# Designing a minibinder for CheW

The target is the chemotaxis protein CheW from Caldilineaceae.

Target sequence: MQAILFCLDEDEYGFDILSVLEVVRMVALTPLPDRPEWLSGVVNLRGHVIPVIDLRRRLHLPPHMPDLNTPIIIAQSADRPFGVVVDRLDTVIELGGDVVEQLAMPGREQGALVAGLAHLGHRVVKLLNVDALAAAIPVIG

Starting binder sequence: RIRELITRLRKEFEAVARKMMRDGDFSSEDIYDLLLDLQEKGRDIIRENGPDDEEAREFLRDVFLIWADFKAELERRRNQ

The predicted pose of the binder on its target:
Amino acid sequence: MQAILFCLDEDEYGFDILSVLEVVRMVALTPLPDRPEWLSGVVNLRGHVIPVIDLRRRLHLPPHMPDLNTPIIIAQSADRPFGVVVDRLDTVIELGGDVVEQLAMPGREQGALVAGLAHLGHRVVKLLNVDALAAAIPVIG
Amino acid sequence: RIRELITRLRKEFEAVARKMMRDGDFSSEDIYDLLLDLQEKGRDIIRENGPDDEEAREFLRDVFLIWADFKAELERRRNQ
Repeated sequence: MQAILFCLDEDEYGFDILSVLEVVRMVALTPLPDRPEWLSGVVNLRGHVIPVIDLRRRLHLPPHMPDLNTPIIIAQSADRPFGVVVDRLDTVIELGGDVVEQLAMPGREQGALVAGLAHLGHRVVKLLNVDALAAAIPVIG
Repeated sequence: RIRELITRLRKEFEAVARKMMRDGDFSSEDIYDLLLDLQEKGRDIIRENGPDDEEAREFLRDVFLIWADFKAELERRRNQ
């Protein structure tokens, strides 16, 4: 599989590139009232209103103040696009099945958002489940 | 043709990447801006040539692969 890699703090994460539409720069988001704290708001991308999540808050990580260079990864699940705020992009790599450990025993809720681990030398990359991230986002409109 | 469009995009950004290497003064932000520029040019090409939605998505996905190749080359040159 090919994965786009990105960082939150010192930890590395990835999405399957087939789930990624584009990357955009951080912009002012329109807040949504009475929504989970990890739902930062919406953005209008070329006429489409797209919900944007704060991945740090979704994963219960310490908060981080975004700046003008903070990336938003536009991903999709079942033709529903959504934005994901991350600290920085890394690269795109090819992952062979022999370096990916799938989490086959999901007895914990945190395993529902992490689909697998990629072992790249001494680095461990958490491969996120894009469909699981999308499933919790309320329908907008 | 998708192949011809990919070749055109890569050639345009080879010149940009070569200029960055000649100047020798590029940051991680400059490499990120290269991705944004690749995406914008890719959308322009799609708008001008009208491929169907599946071809357009495949083309824009290849933008990430082109970017990753240029990023790797730029970082190799920085470390020599």

All structures and changes in binding described here come from computation, and none has been checked by experiment.

## Helix 3 and its neighbours

What happens if the binder takes R to Q at position 57, R to V at 61 and F to R at 64?

Prediction: This mutant is expected to hurt badly, and no reliable complex emerges. Originally, binder R57 grazes the target, R61 rests on target I17 and L18, and F64 lies against target I4, I17, V20, E22 and V23. A charge in that largely greasy patch is a plausible culprit, though not an isolated one.

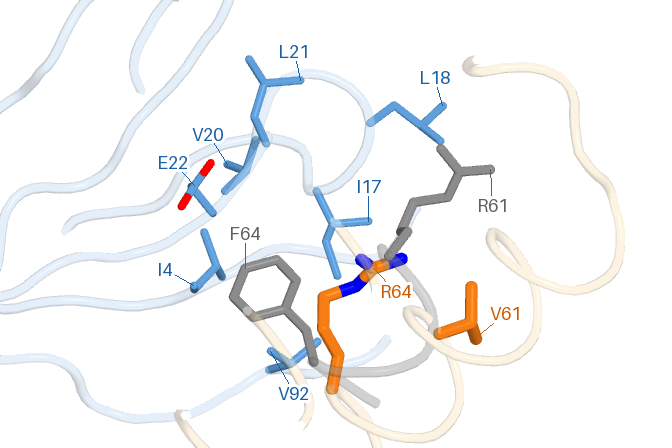
F64R and R61V laid onto the earlier pose near target I17, L18 and V20, with old side chains gray, new ones orange and target residues blue. Each close-up shows one of several predicted models, with close polar atoms joined by dashes; the discussion ignores those that don't recur across predictions.

How about E to Q at position 29, R to K at 61 and L to F at 65?

Prediction: The modelled interaction gets weaker. Binder Q29 keeps the hydrogen bond to target N69, and F65 adds target I93 to its Q2 and V92 contacts. But the shorter K61 loses target L18, and binder Y32 slips off target N69, losses that may outweigh the extra packing.

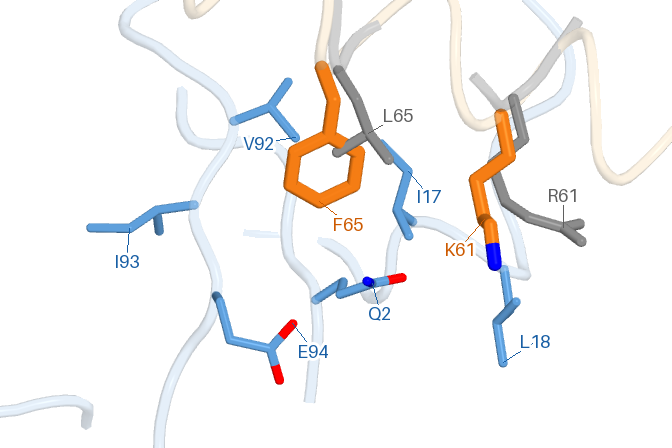
L65F and R61K with target Q2, I17, L18, V92 and I93.

What about L to W at position 35, R to L at 57 and F to W at 64?

Prediction: The modelled interaction gets far weaker, with no dependable placement of the binder. Its L35 and F64 both sit against target V23, so two tryptophans may crowd that spot. The starting design remains the running best.

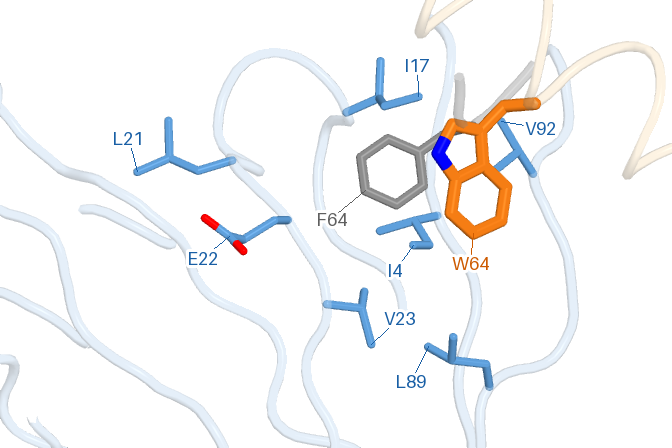
F64W laid onto the earlier pose near target I4, I17 and V23.

## The two ends of the target's V23 patch

What comes of S to D at position 28 and K to R at 71?

Prediction: These mutations are expected to help, and the mutant becomes the running best. Binder K71 offers only a hydrogen bond to the backbone of target D90. R71 keeps it, adds a salt bridge to D90 and lies against target D90 and T91. Arginine's broad, charged tip probably explains the gain, since position 28 has no lasting target contact either way.

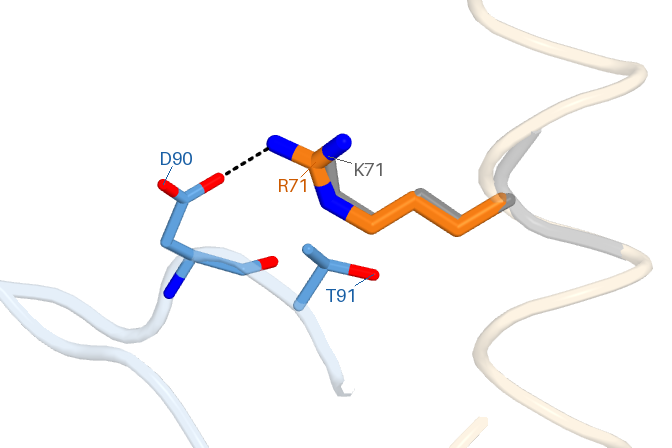
K71R with target D90 and T91.

What if we add Y to F at position 32, L to F at 60 and A to S at 72?

Prediction: The modelled interaction gets stronger, and all three mutations join the running best. Binder F32 stays against target V23, R25, P71 and L89, but gives up tyrosine's hydrogen bond to the target V24 backbone and its contact with N69. Binder F60 newly brushes target L21, S72 has no regular partner, and R43 stops leaning on the like-charged target R46. The hydroxyl appears dispensable, but the source of the gain is unclear.

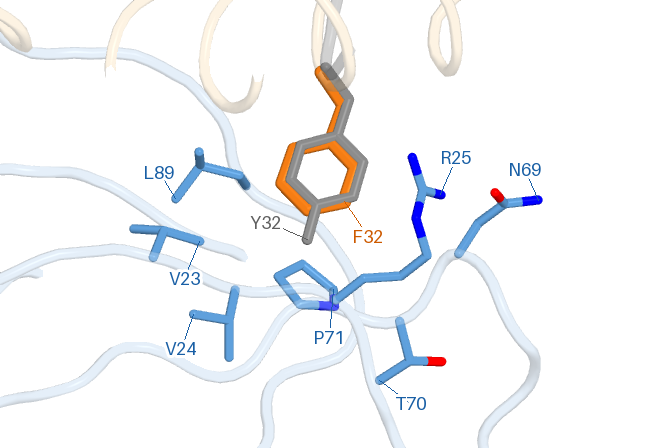
Y32F with target V23, V24, R25, P71 and L89.

## Around target I17 and V92

Does anything change with D to E at position 44, E to Q at 58 and F to L at 64?

Prediction: The modelled interaction stays about level, so the running best stands. Binder positions 44 and 58 make no sustained contact. L64 holds target I17 and V20 but lets go of I4, L21, E22 and V23, while binder L65 picks up target V92. A smaller hydrophobic side chain seems tolerable here.

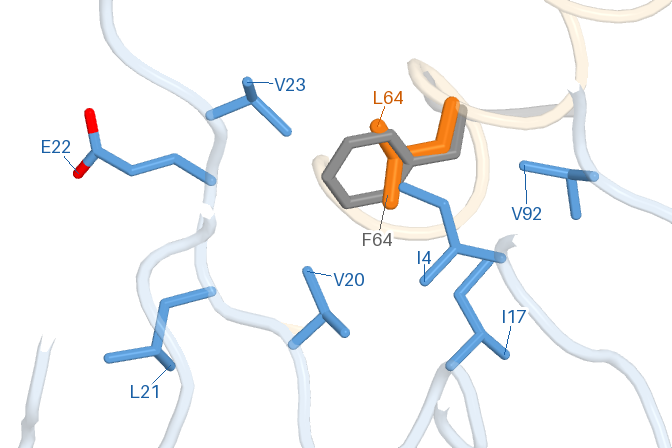
F64L with target I4, I17, V20 and V23.

And F to L at position 64 together with A to G at 68?

Prediction: This is expected to make little difference, and the mutant is set aside. Binder L64 contacts target I17, V20 and V92. Without alanine's methyl group to rest on target V92, G68 only skims it and T91. Binder L65 gains target I17 and W67 gains target V92, which may compensate.

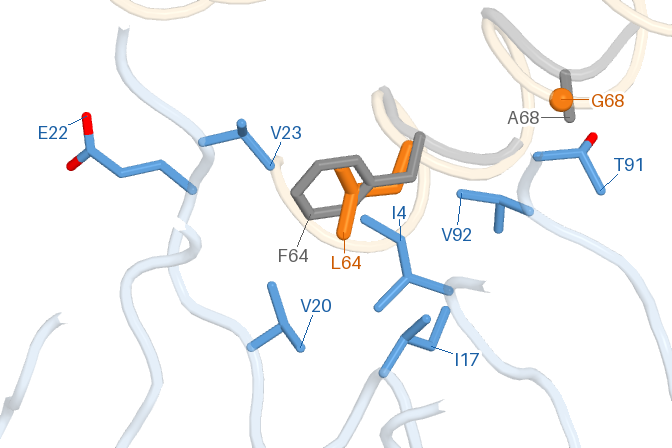
F64L and A68G with target I17, V20, T91 and V92.

What follows from F to Y at position 60 and L to K at 65?

Prediction: The pair is expected to hurt a great deal. Binder Y60 brushes target L21 just as phenylalanine does. K65 hardly reaches target Q2, where leucine sat snugly, and binder R61 loses target I17. A charge beside this hydrophobic surface may be costly, although the added hydroxyl could also contribute.

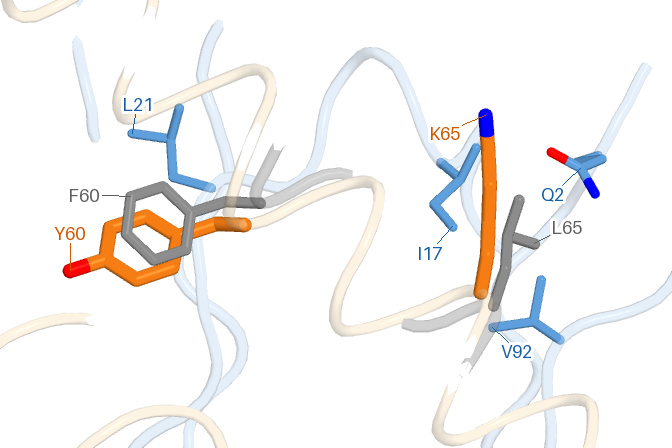
L65K and F60Y with target Q2, I17 and L21.

How does the binder respond to R to P at position 43 and R to Y at 61?

Prediction: The modelled interaction gets much weaker, leaving no trustworthy arrangement of the two proteins. Proline cannot replace binder R43's salt bridge to target E22 and tends to disrupt helices. Tyrosine may also fit target I17 and L18 less well than the flexible R61.

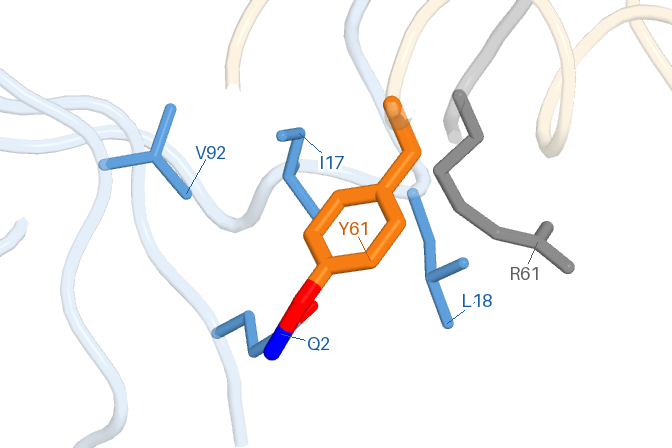
R61Y with target Q2, I17, L18 and V92.

## The outer surface and the interface rim

What about R to M at position 1, E to R at 54 and D to S at 62?

Prediction: The modelled interaction is essentially unchanged, and the running best stays. None of these binder positions holds a target contact before or after, which probably explains why their charges matter so little.

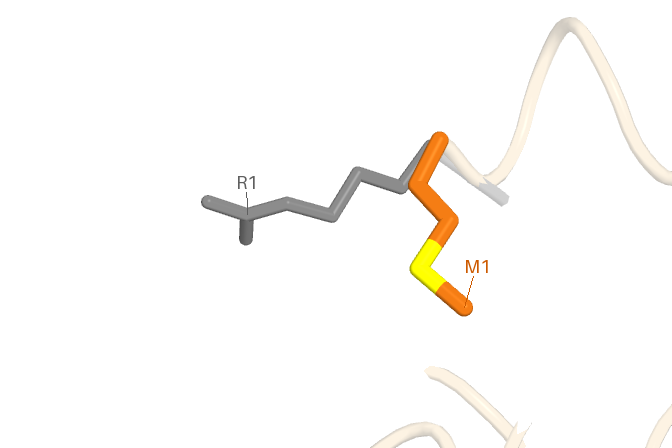
R1M, with no target residue near enough to draw.

What is the effect of D to Q at position 33, F to L at 64 and L to W at 65?

Prediction: The mutant is expected neither to help nor to hurt, and is not kept. Binder position 33 trades its salt bridge with target R25 for a hydrogen bond, and L64 retains only target I17. W65 hydrogen-bonds to target Q2 and spreads over V92, I93 and E94, possibly offsetting those losses.

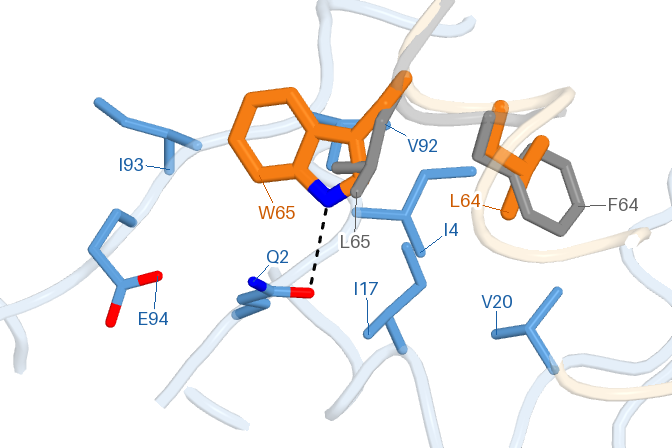
F64L and L65W with target Q2, I17, V92, I93 and E94.

What happens with E to A at position 29 and R to A at 71?

Prediction: These mutations are expected to hurt. Binder A29 still touches target N69 but cannot hydrogen-bond to it, and A71 loses every link to target D90 and T91. Either or both of these lost polar anchors could be responsible.

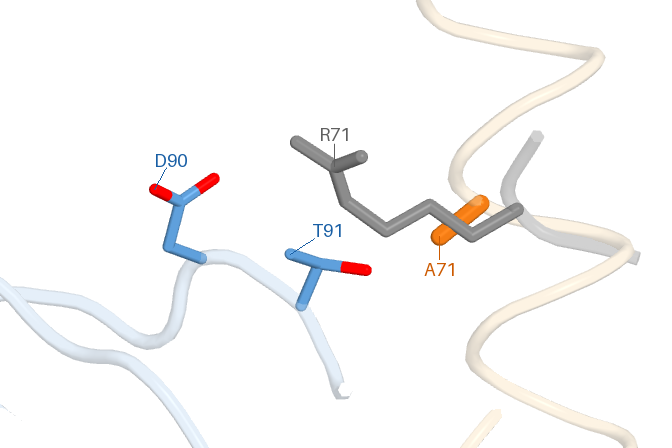
R71A with target D90 and T91.

And F to W at position 64 with R to A at 71?

Prediction: The modelled interaction gets far weaker. Binder A71 again leaves target D90 and T91 unattended. W64 contacts target I17, V20, L21 and E22 but misses I4 and V23. The drop exceeds that of the previous mutant, suggesting that the larger ring fits poorly.

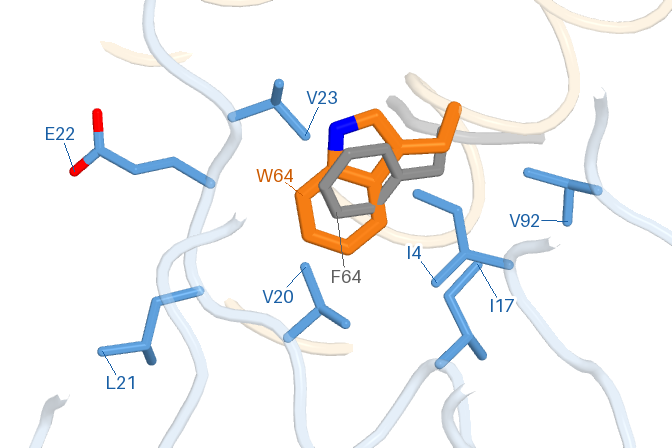
F64W with target I4, I17, V20 and V23.

## Near target R25, E22 and L18

What comes of L to K at position 36, R to Y at 43 and R to W at 61?

Prediction: The combination is expected to hurt severely, and no credible complex forms. Binder L36 normally rests on target R25, which a lysine might repel. Y43 cannot form the salt bridge to target E22, and W61 may be too bulky beside target I17 and L18.

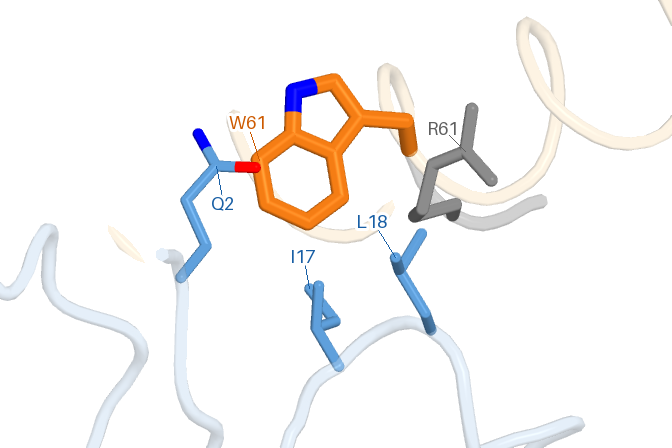
R61W laid onto the earlier pose near target Q2, I17 and L18.

How about F to L at position 32, R to F at 43 and R to D at 57?

Prediction: The modelled interaction gets weaker. Binder L32 only grazes target V23, R25, N69 and L89, and loses P71. F43 lies against target E22 and R46 without a salt bridge, and D57 drops the running best's hydrogen bond to the target L18 backbone. Binder R71 also nears the like-charged target R88. Any of these could contribute.

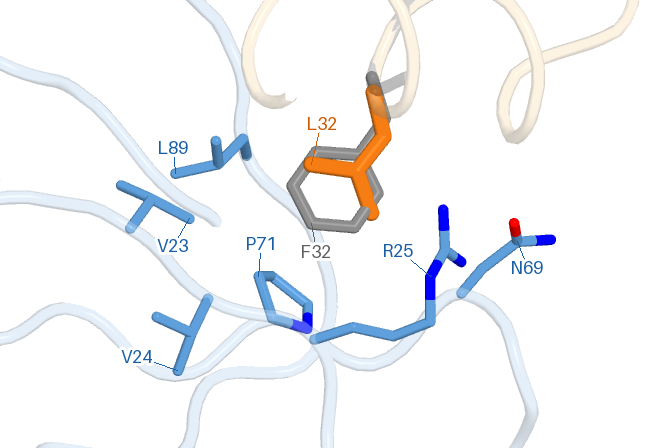
F32L with target V23, R25, P71 and L89.

What if we try E to A at position 29, R to W at 57 and F to M at 64?

Prediction: This mutant is expected to hurt greatly. Binder A29 loses its hydrogen bond and scarcely meets target N69, while W57 keeps the backbone bond to target L18 and adds packing there. M64 contacts only target I17. Leucine can shrink to that same contact without an overall penalty, so this loss alone does not explain the result.

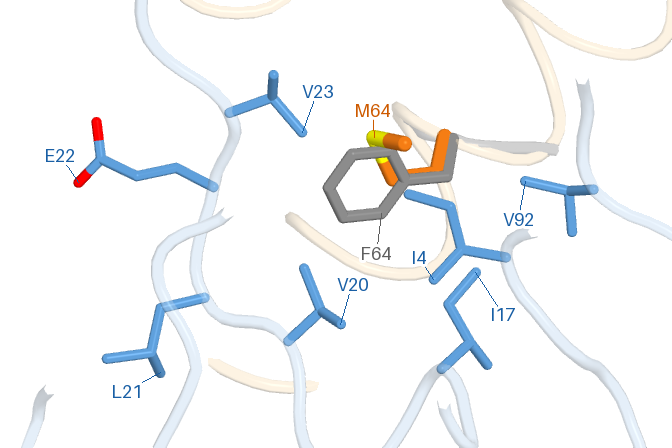
F64M with target I4, I17, V20 and V23.

## What CheW wants from a binder

The overall best carries S to D at position 28, Y to F at 32, L to F at 60, K to R at 71 and A to S at 72. Its modelled interaction is far stronger than that of the starting design, and the interface is confidently predicted.

Final binder sequence: RIRELITRLRKEFEAVARKMMRDGDFSDEDIFDLLLDLQEKGRDIIRENGPDDEEAREFFRDVFLIWADFRSELERRRNQ

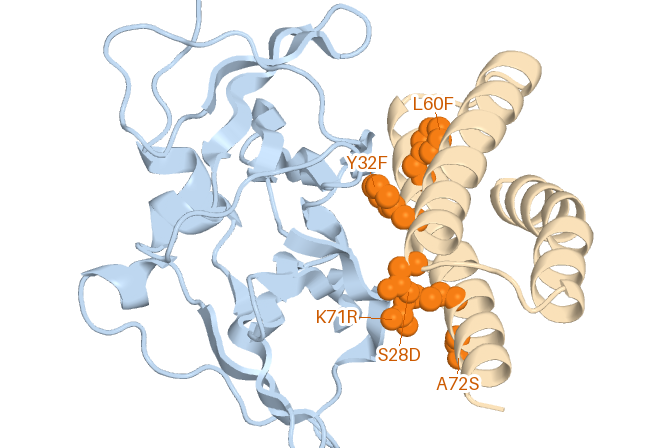
The whole final complex, with the target pale blue, the binder pale orange and the side chains that differ from the start as orange spheres.

The predictions favor a hydrophobic centre: binder F32 over target V23, P71 and L89, and F64 over target I17, V20 and V23, supported by binder L35, L36 and W67. Leucine is tolerated at 64 in the combinations tried, whereas arginine, tryptophan and methionine appear there only in much poorer mutants.

Around that centre, they favor binder R71 paired with target D90, binder R43 with target E22, a hydrogen-bonding side chain at 29 for target N69, and binder R61 across target I17 and L18. Every mutant that replaces binder R43, R61 or R71 fares worse, though always with other mutations present.

The predictions argue against charge at binder positions 36, 64 and 65, proline within helix 2, and bulky rings at 61. Noncontacting positions such as 1, 44, 54, 58 and 62 look much freer to vary.